A helical minibinder against a Daphnia C1q domain

A tyrosine on a beta strand supplies the one aromatic ring in this site, among polar, charged and aliphatic neighbours. The target is a C1q domain-containing protein from Daphnia pulex, and the sequence may represent a single domain of it. The binder has 94 residues. Nothing here has been made or assayed, so every structure and every effect on binding is a prediction.

Target sequence: MIGYIDVQTSPVYFHAQRSSGYRILKTVIPFDLLRLNLGNTMNTSGIFVAPTSGKYFFSYSGLSLSNALGRAEMQLQTANTANWVKIGQGYGTATFQTISLQANLELAKGDQIRLLLAEGAIYDDVSRYTNHVGLEEKIIQ

Starting design: SLDAARQLLREIAEAVEEVEENGDEDAADEIEELLDELEEEVEENGDSTFKRIASAQIQNLRDFVRKIRRNGSPEVFDAFRDQLSMMREYVDEQ

The binder lays its third and fourth helices across the target's strands. Binder F64, E75, V76 and A79 gather around the tyrosine, target Y91. Binder Q57, N60, K67 and A79 make hydrogen bonds along the stretch from target K86 to Y91, while binder R52 and D82 form salt bridges with target D111 and R71, respectively. All swaps are in the binder, and each design is built on the running best and compared with it.

The first design, A56->G/A79->K, is far inferior to the start by the score. A56, in helix 3, only grazes target I87 and L105. A79, in helix 4, lies against target Y91 and bonds through its backbone to target Q89. The variant has no reliable docking, so its contacts cannot be read. Glycine may loosen the helix and lysine may crowd the tyrosine, but either swap could be responsible.

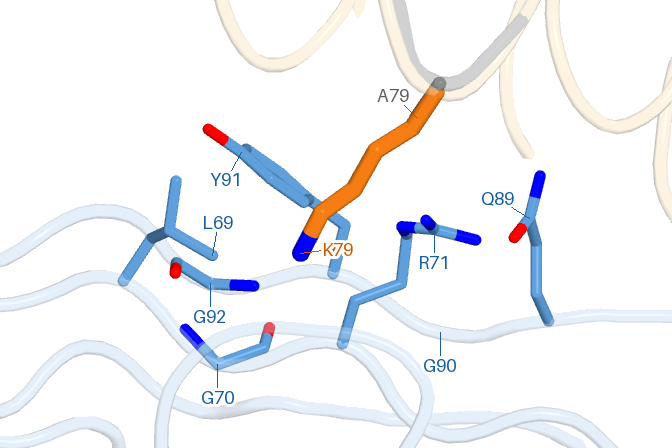
A79->K laid onto the earlier pose near target Q89 and Y91, with the old side chain gray, the new one orange and target residues blue. Dashes in these pictures mark polar contacts in a single prediction; the discussion ignores those that don't recur across predictions.

A56->K on its own also scores as far inferior, and the binder finds no convincing placement. The light touch of alanine on target I87 and L105 need not mean there is room to spare. I suspect the helix passes too close to this greasy patch to admit a long, charged side chain.

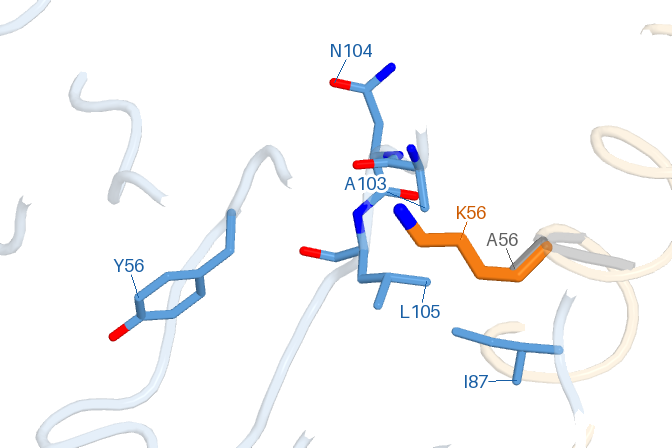
A56->K laid onto the earlier pose, with target I87, A103, N104 and L105.

With D63->Q/E75->G, the design is superior by the score and becomes the running best. In helix 3, D63 has no lasting contact, whereas glutamine hydrogen-bonds to the backbone of target Q102. In helix 4, glycine gives up most of the contact E75 makes with target Y91. Elsewhere, binder Q83 gains a hydrogen bond to the backbone of target I87, and binder D82 is no longer close to the like charge of target E73. Removing two acids may help, as may a small shift in how the helices sit, but the credit cannot be divided between the swaps.

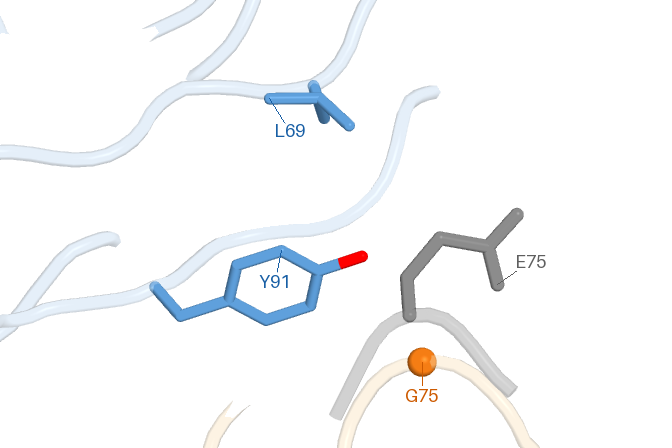
E75->G beside target L69 and Y91.

R52->G/Y90->F comes out far inferior, with no trustworthy model of the complex. R52 in helix 3 has several jobs: it rests on target E106, bonds to that residue's backbone and pairs with target D111. Glycine can do none of this. Binder Y90, in helix 4, lies on target V85 and loses only its hydroxyl. Losing the arginine looks the more serious change, though this pair does not isolate it.

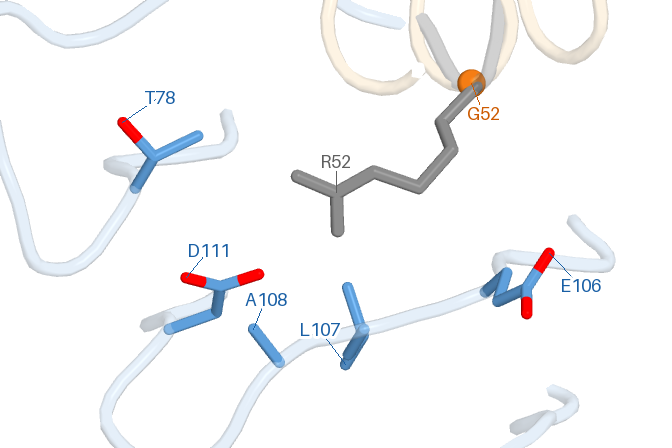
R52->G laid onto the earlier pose, with target E106, L107, A108 and D111.

The single swap F64->A is likewise far inferior by the score. In the running best, this helix 3 ring covers target Q89 and Y91, and with only a methyl group there the docking becomes uncertain. The likely reason is that a large nonpolar surface is needed to fill the space beside the tyrosine.

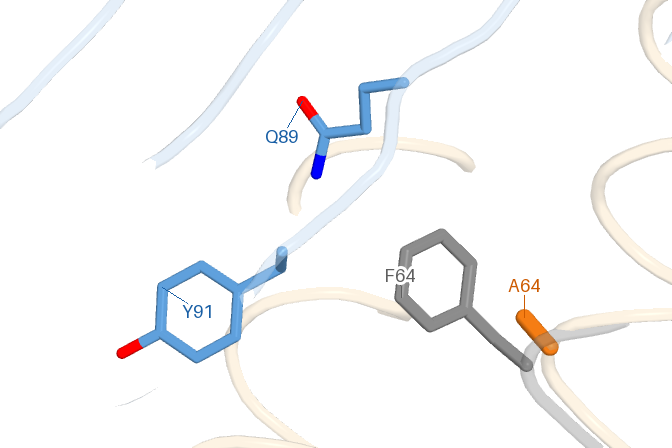
F64->A next to target Q89 and Y91.

For A56->E, the score is again far inferior. Alanine just brushes target I87, N104 and L105, and glutamate leaves the binder without a dependable pose. Since both a positive and a negative side chain fare badly here, the sign of the charge is unlikely to be the issue. Bulk, or the cost of burying any charge, fits both results.

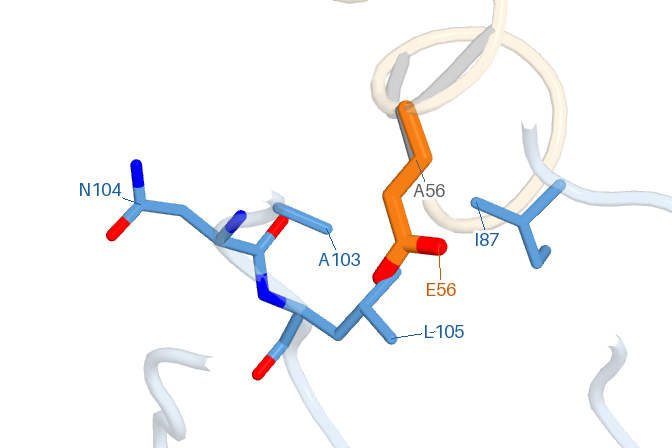
A56->E laid onto the earlier pose, with target I87, A103, N104 and L105.

D82->I proves superior by the score and joins Q63 and G75 in the running best. This helix 4 position trades a salt bridge with target R71 for packing against R71 and target Q89. Arginine and glutamine both have hydrocarbon stems, and covering them may be worth more than an ion pair that competes with water. The surroundings adjust too. Binder M86 adds contacts with target E73 and Q89, and binder E89 forms a salt bridge with target K86. Against that, binder N60 loses its packing on target G88 and its bond to the backbone of target Q89.

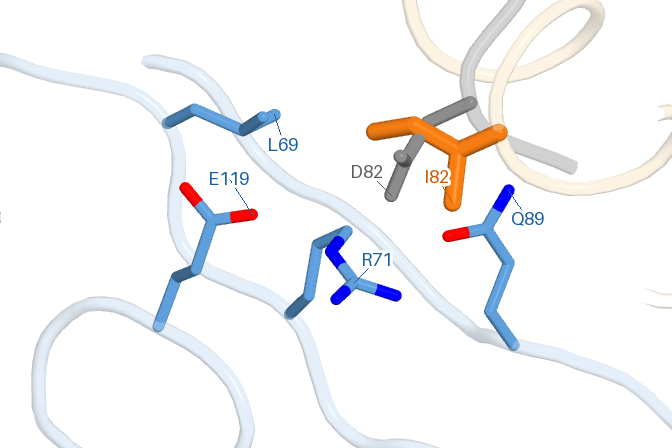
D82->I among target L69, R71, Q89 and E119.

Making the next residue an isoleucine as well, Q83->I, gives a far inferior score and no credible placement. Q83 hydrogen-bonds to the backbone of target I87, which isoleucine's side chain cannot do. It would probably leave a polar backbone group covered without a partner, and its branched shape may also fit poorly. Adjacent positions on one helix can face quite different chemistry.

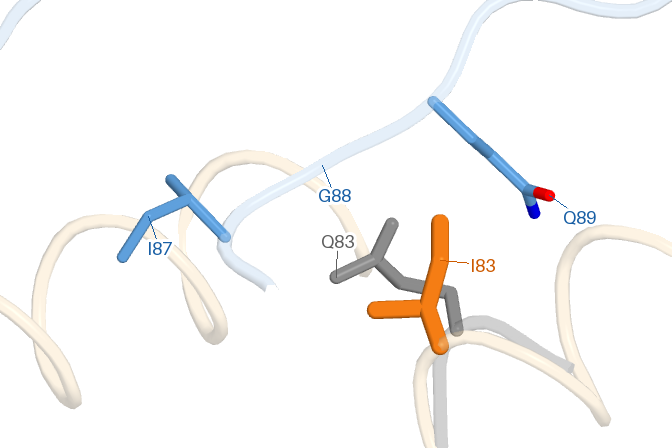
Q83->I laid onto the earlier pose, with target I87, G88 and Q89.

I82->G/Y90->D is far inferior by the score. Glycine removes the side chain that covers target R71 and Q89, and aspartate puts a short acid where the binder's ring meets nonpolar target V85. The complex is no longer modelled with any certainty. Both swaps strip packing from helix 4, and their costs cannot be separated.

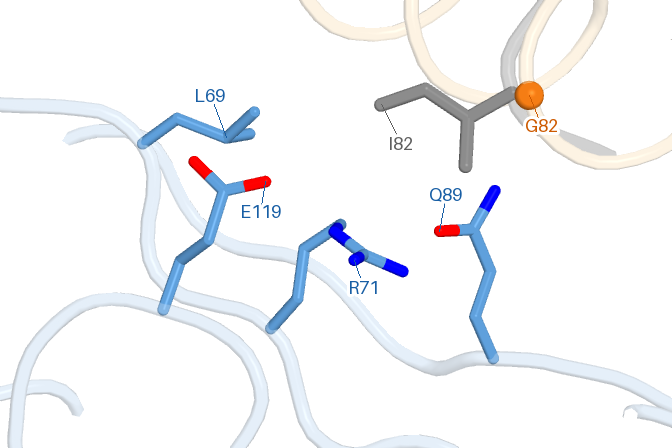
I82->G laid onto the earlier pose, with target L69, R71, Q89 and E119.

N60->Q yields a design far superior by the score, and it takes over as the running best. At this stage N60, in helix 3, only skims target I87, G88 and Q102. Glutamine, one methylene longer, settles on G88 and hydrogen-bonds to the backbone of Q102, and binder M86 now reaches G88 too. A glycine leaves the target's strand uncovered, and the extra length seems to let the side chain fill that space while bringing its amide to a partner.

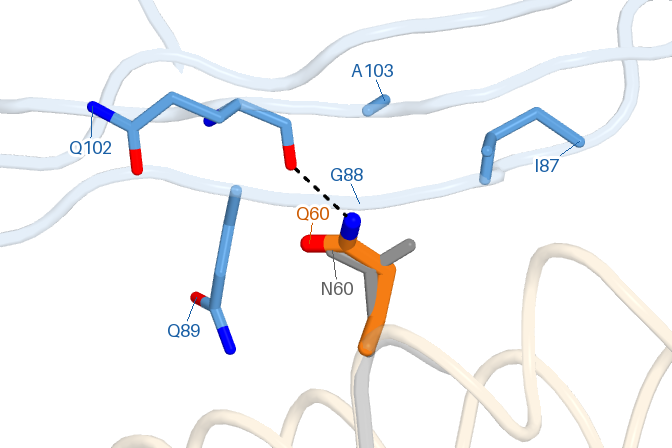
N60->Q with target I87, G88, Q89, Q102 and A103.

V76->L leaves the score essentially unchanged, so valine stays. Both side chains lie against target Y91 from helix 4. Either aliphatic residue apparently serves, and the additional carbon brings no new partner.

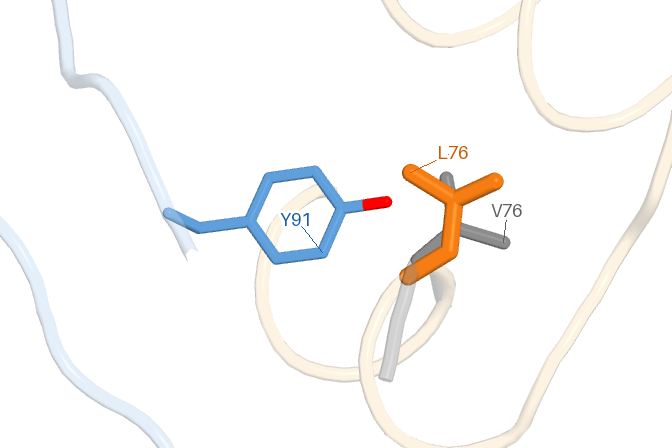
V76->L against target Y91.

Q63->E scores about level with the running best and is not carried forward. Glutamate does not keep glutamine's hydrogen bond to the backbone of target Q102, and it finds no other regular contact. That bond seems to add little here, and an acid is tolerated in its place.

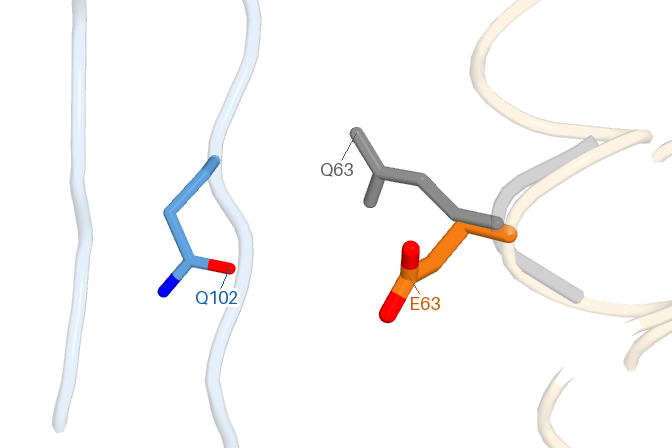
Q63->E near target Q102.

With Q63->V, too, the score hardly moves, and glutamine remains. Valine also gives up the bond to target Q102 without replacing it. An amide, an acid and a small hydrophobe all perform alike, which suggests that position 63 is peripheral, at least with Q60 present to bond to the same target residue.

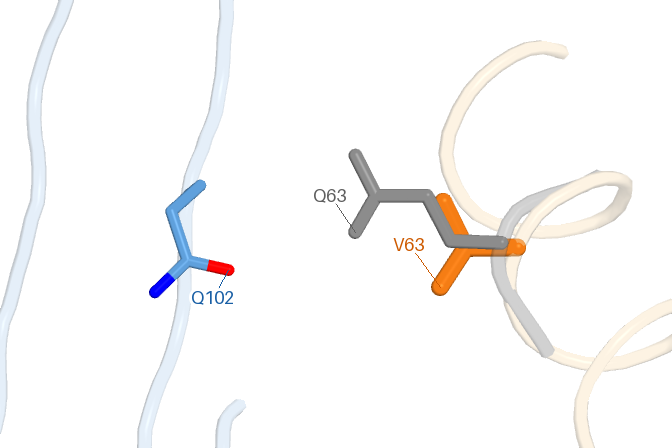
Q63->V near target Q102.

The pair I82->Q/Y90->F is inferior by the score. Glutamine makes only glancing contact with target R71 and Q89, where isoleucine packs firmly, while phenylalanine keeps the ring contact with target V85. Binder F64 and V76 also lose their packing on target Y91. The contacts point toward position 82, with the loosening perhaps spreading to the tyrosine, but the missing hydroxyl cannot be cleared of a part.

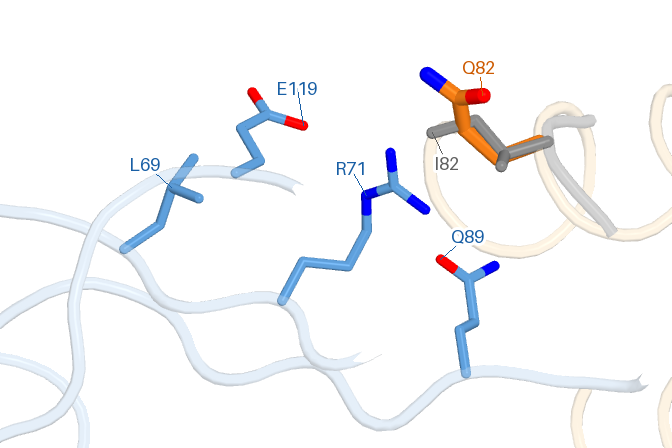
I82->Q among target L69, R71, Q89 and E119.

Q59->L/I82->E also scores as inferior. Position 59, in helix 3, makes only slight contact with target N104 as either residue. E82 keeps the packing on target R71 and Q89 and restores the salt bridge to R71, but it brings its charge close to target E73 and E119. Binder V76 also slips off target Y91. Repulsion from the two glutamates plausibly outweighs the ion pair, although the leucine is not tested alone.

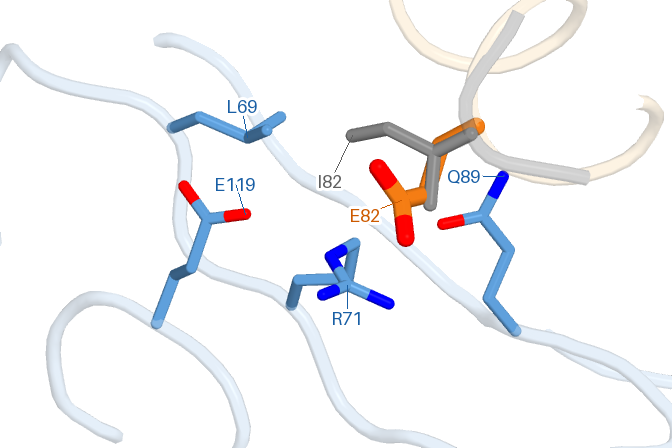
I82->E among target L69, R71, Q89 and E119.

M86->E is far inferior by the score. In helix 4, methionine spreads over target E73, K86, G88 and Q89. Glutamate keeps only the packing on K86, and although it gains a salt bridge with target R71, it sits close to the negative charge of E73. The salt bridge between binder E89 and target K86 is lost as well. A flexible, uncharged side chain seems to suit this mixture of charges better than one that attracts one neighbour and repels another.

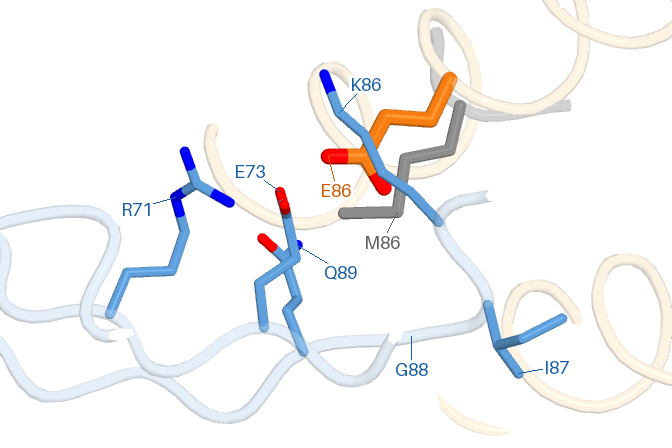
M86->E with target R71, E73, K86, G88 and Q89.

The best design overall is the one reached with N60->Q, carrying N60->Q/D63->Q/E75->G/D82->I relative to the start. It is far superior to the starting design by the score, and its interface is predicted with confidence.

Final design: SLDAARQLLREIAEAVEEVEENGDEDAADEIEELLDELEEEVEENGDSTFKRIASAQIQQLRQFVRKIRRNGSPGVFDAFRIQLSMMREYVDEQ

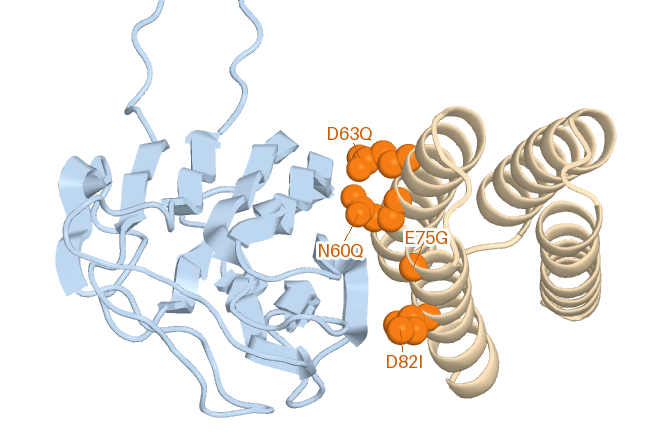
The whole final complex, with the target pale blue, the binder pale orange and the side chains that differ from the start as orange spheres.

What the predictions favor for this target is close, uncharged cover along the strand from V85 to Y91, together with hydrogen bonds to its backbone. On the binder, that means a large ring at 64 and an aliphatic residue at 76 against target Y91, isoleucine at 82 over target R71 and Q89, and methionine at 86 across target E73, K86, G88 and Q89. Glutamines at binder positions 60 and 83 supply the reach and polarity to bond to the backbones of target Q102 and I87. Binder R52, A79 and a ring at 90 are worth keeping, though they are only ever changed alongside another residue. Binder position 63 is forgiving.

The predictions argue against long, charged side chains at binder position 56, where alanine fits, and against shrinking F64 or replacing Q83 with a hydrophobe. They also disfavor answering target R71 with an acid at binder position 82 or 86. That arginine has acidic neighbours, and the higher-scoring designs pack against it without pairing with its charge.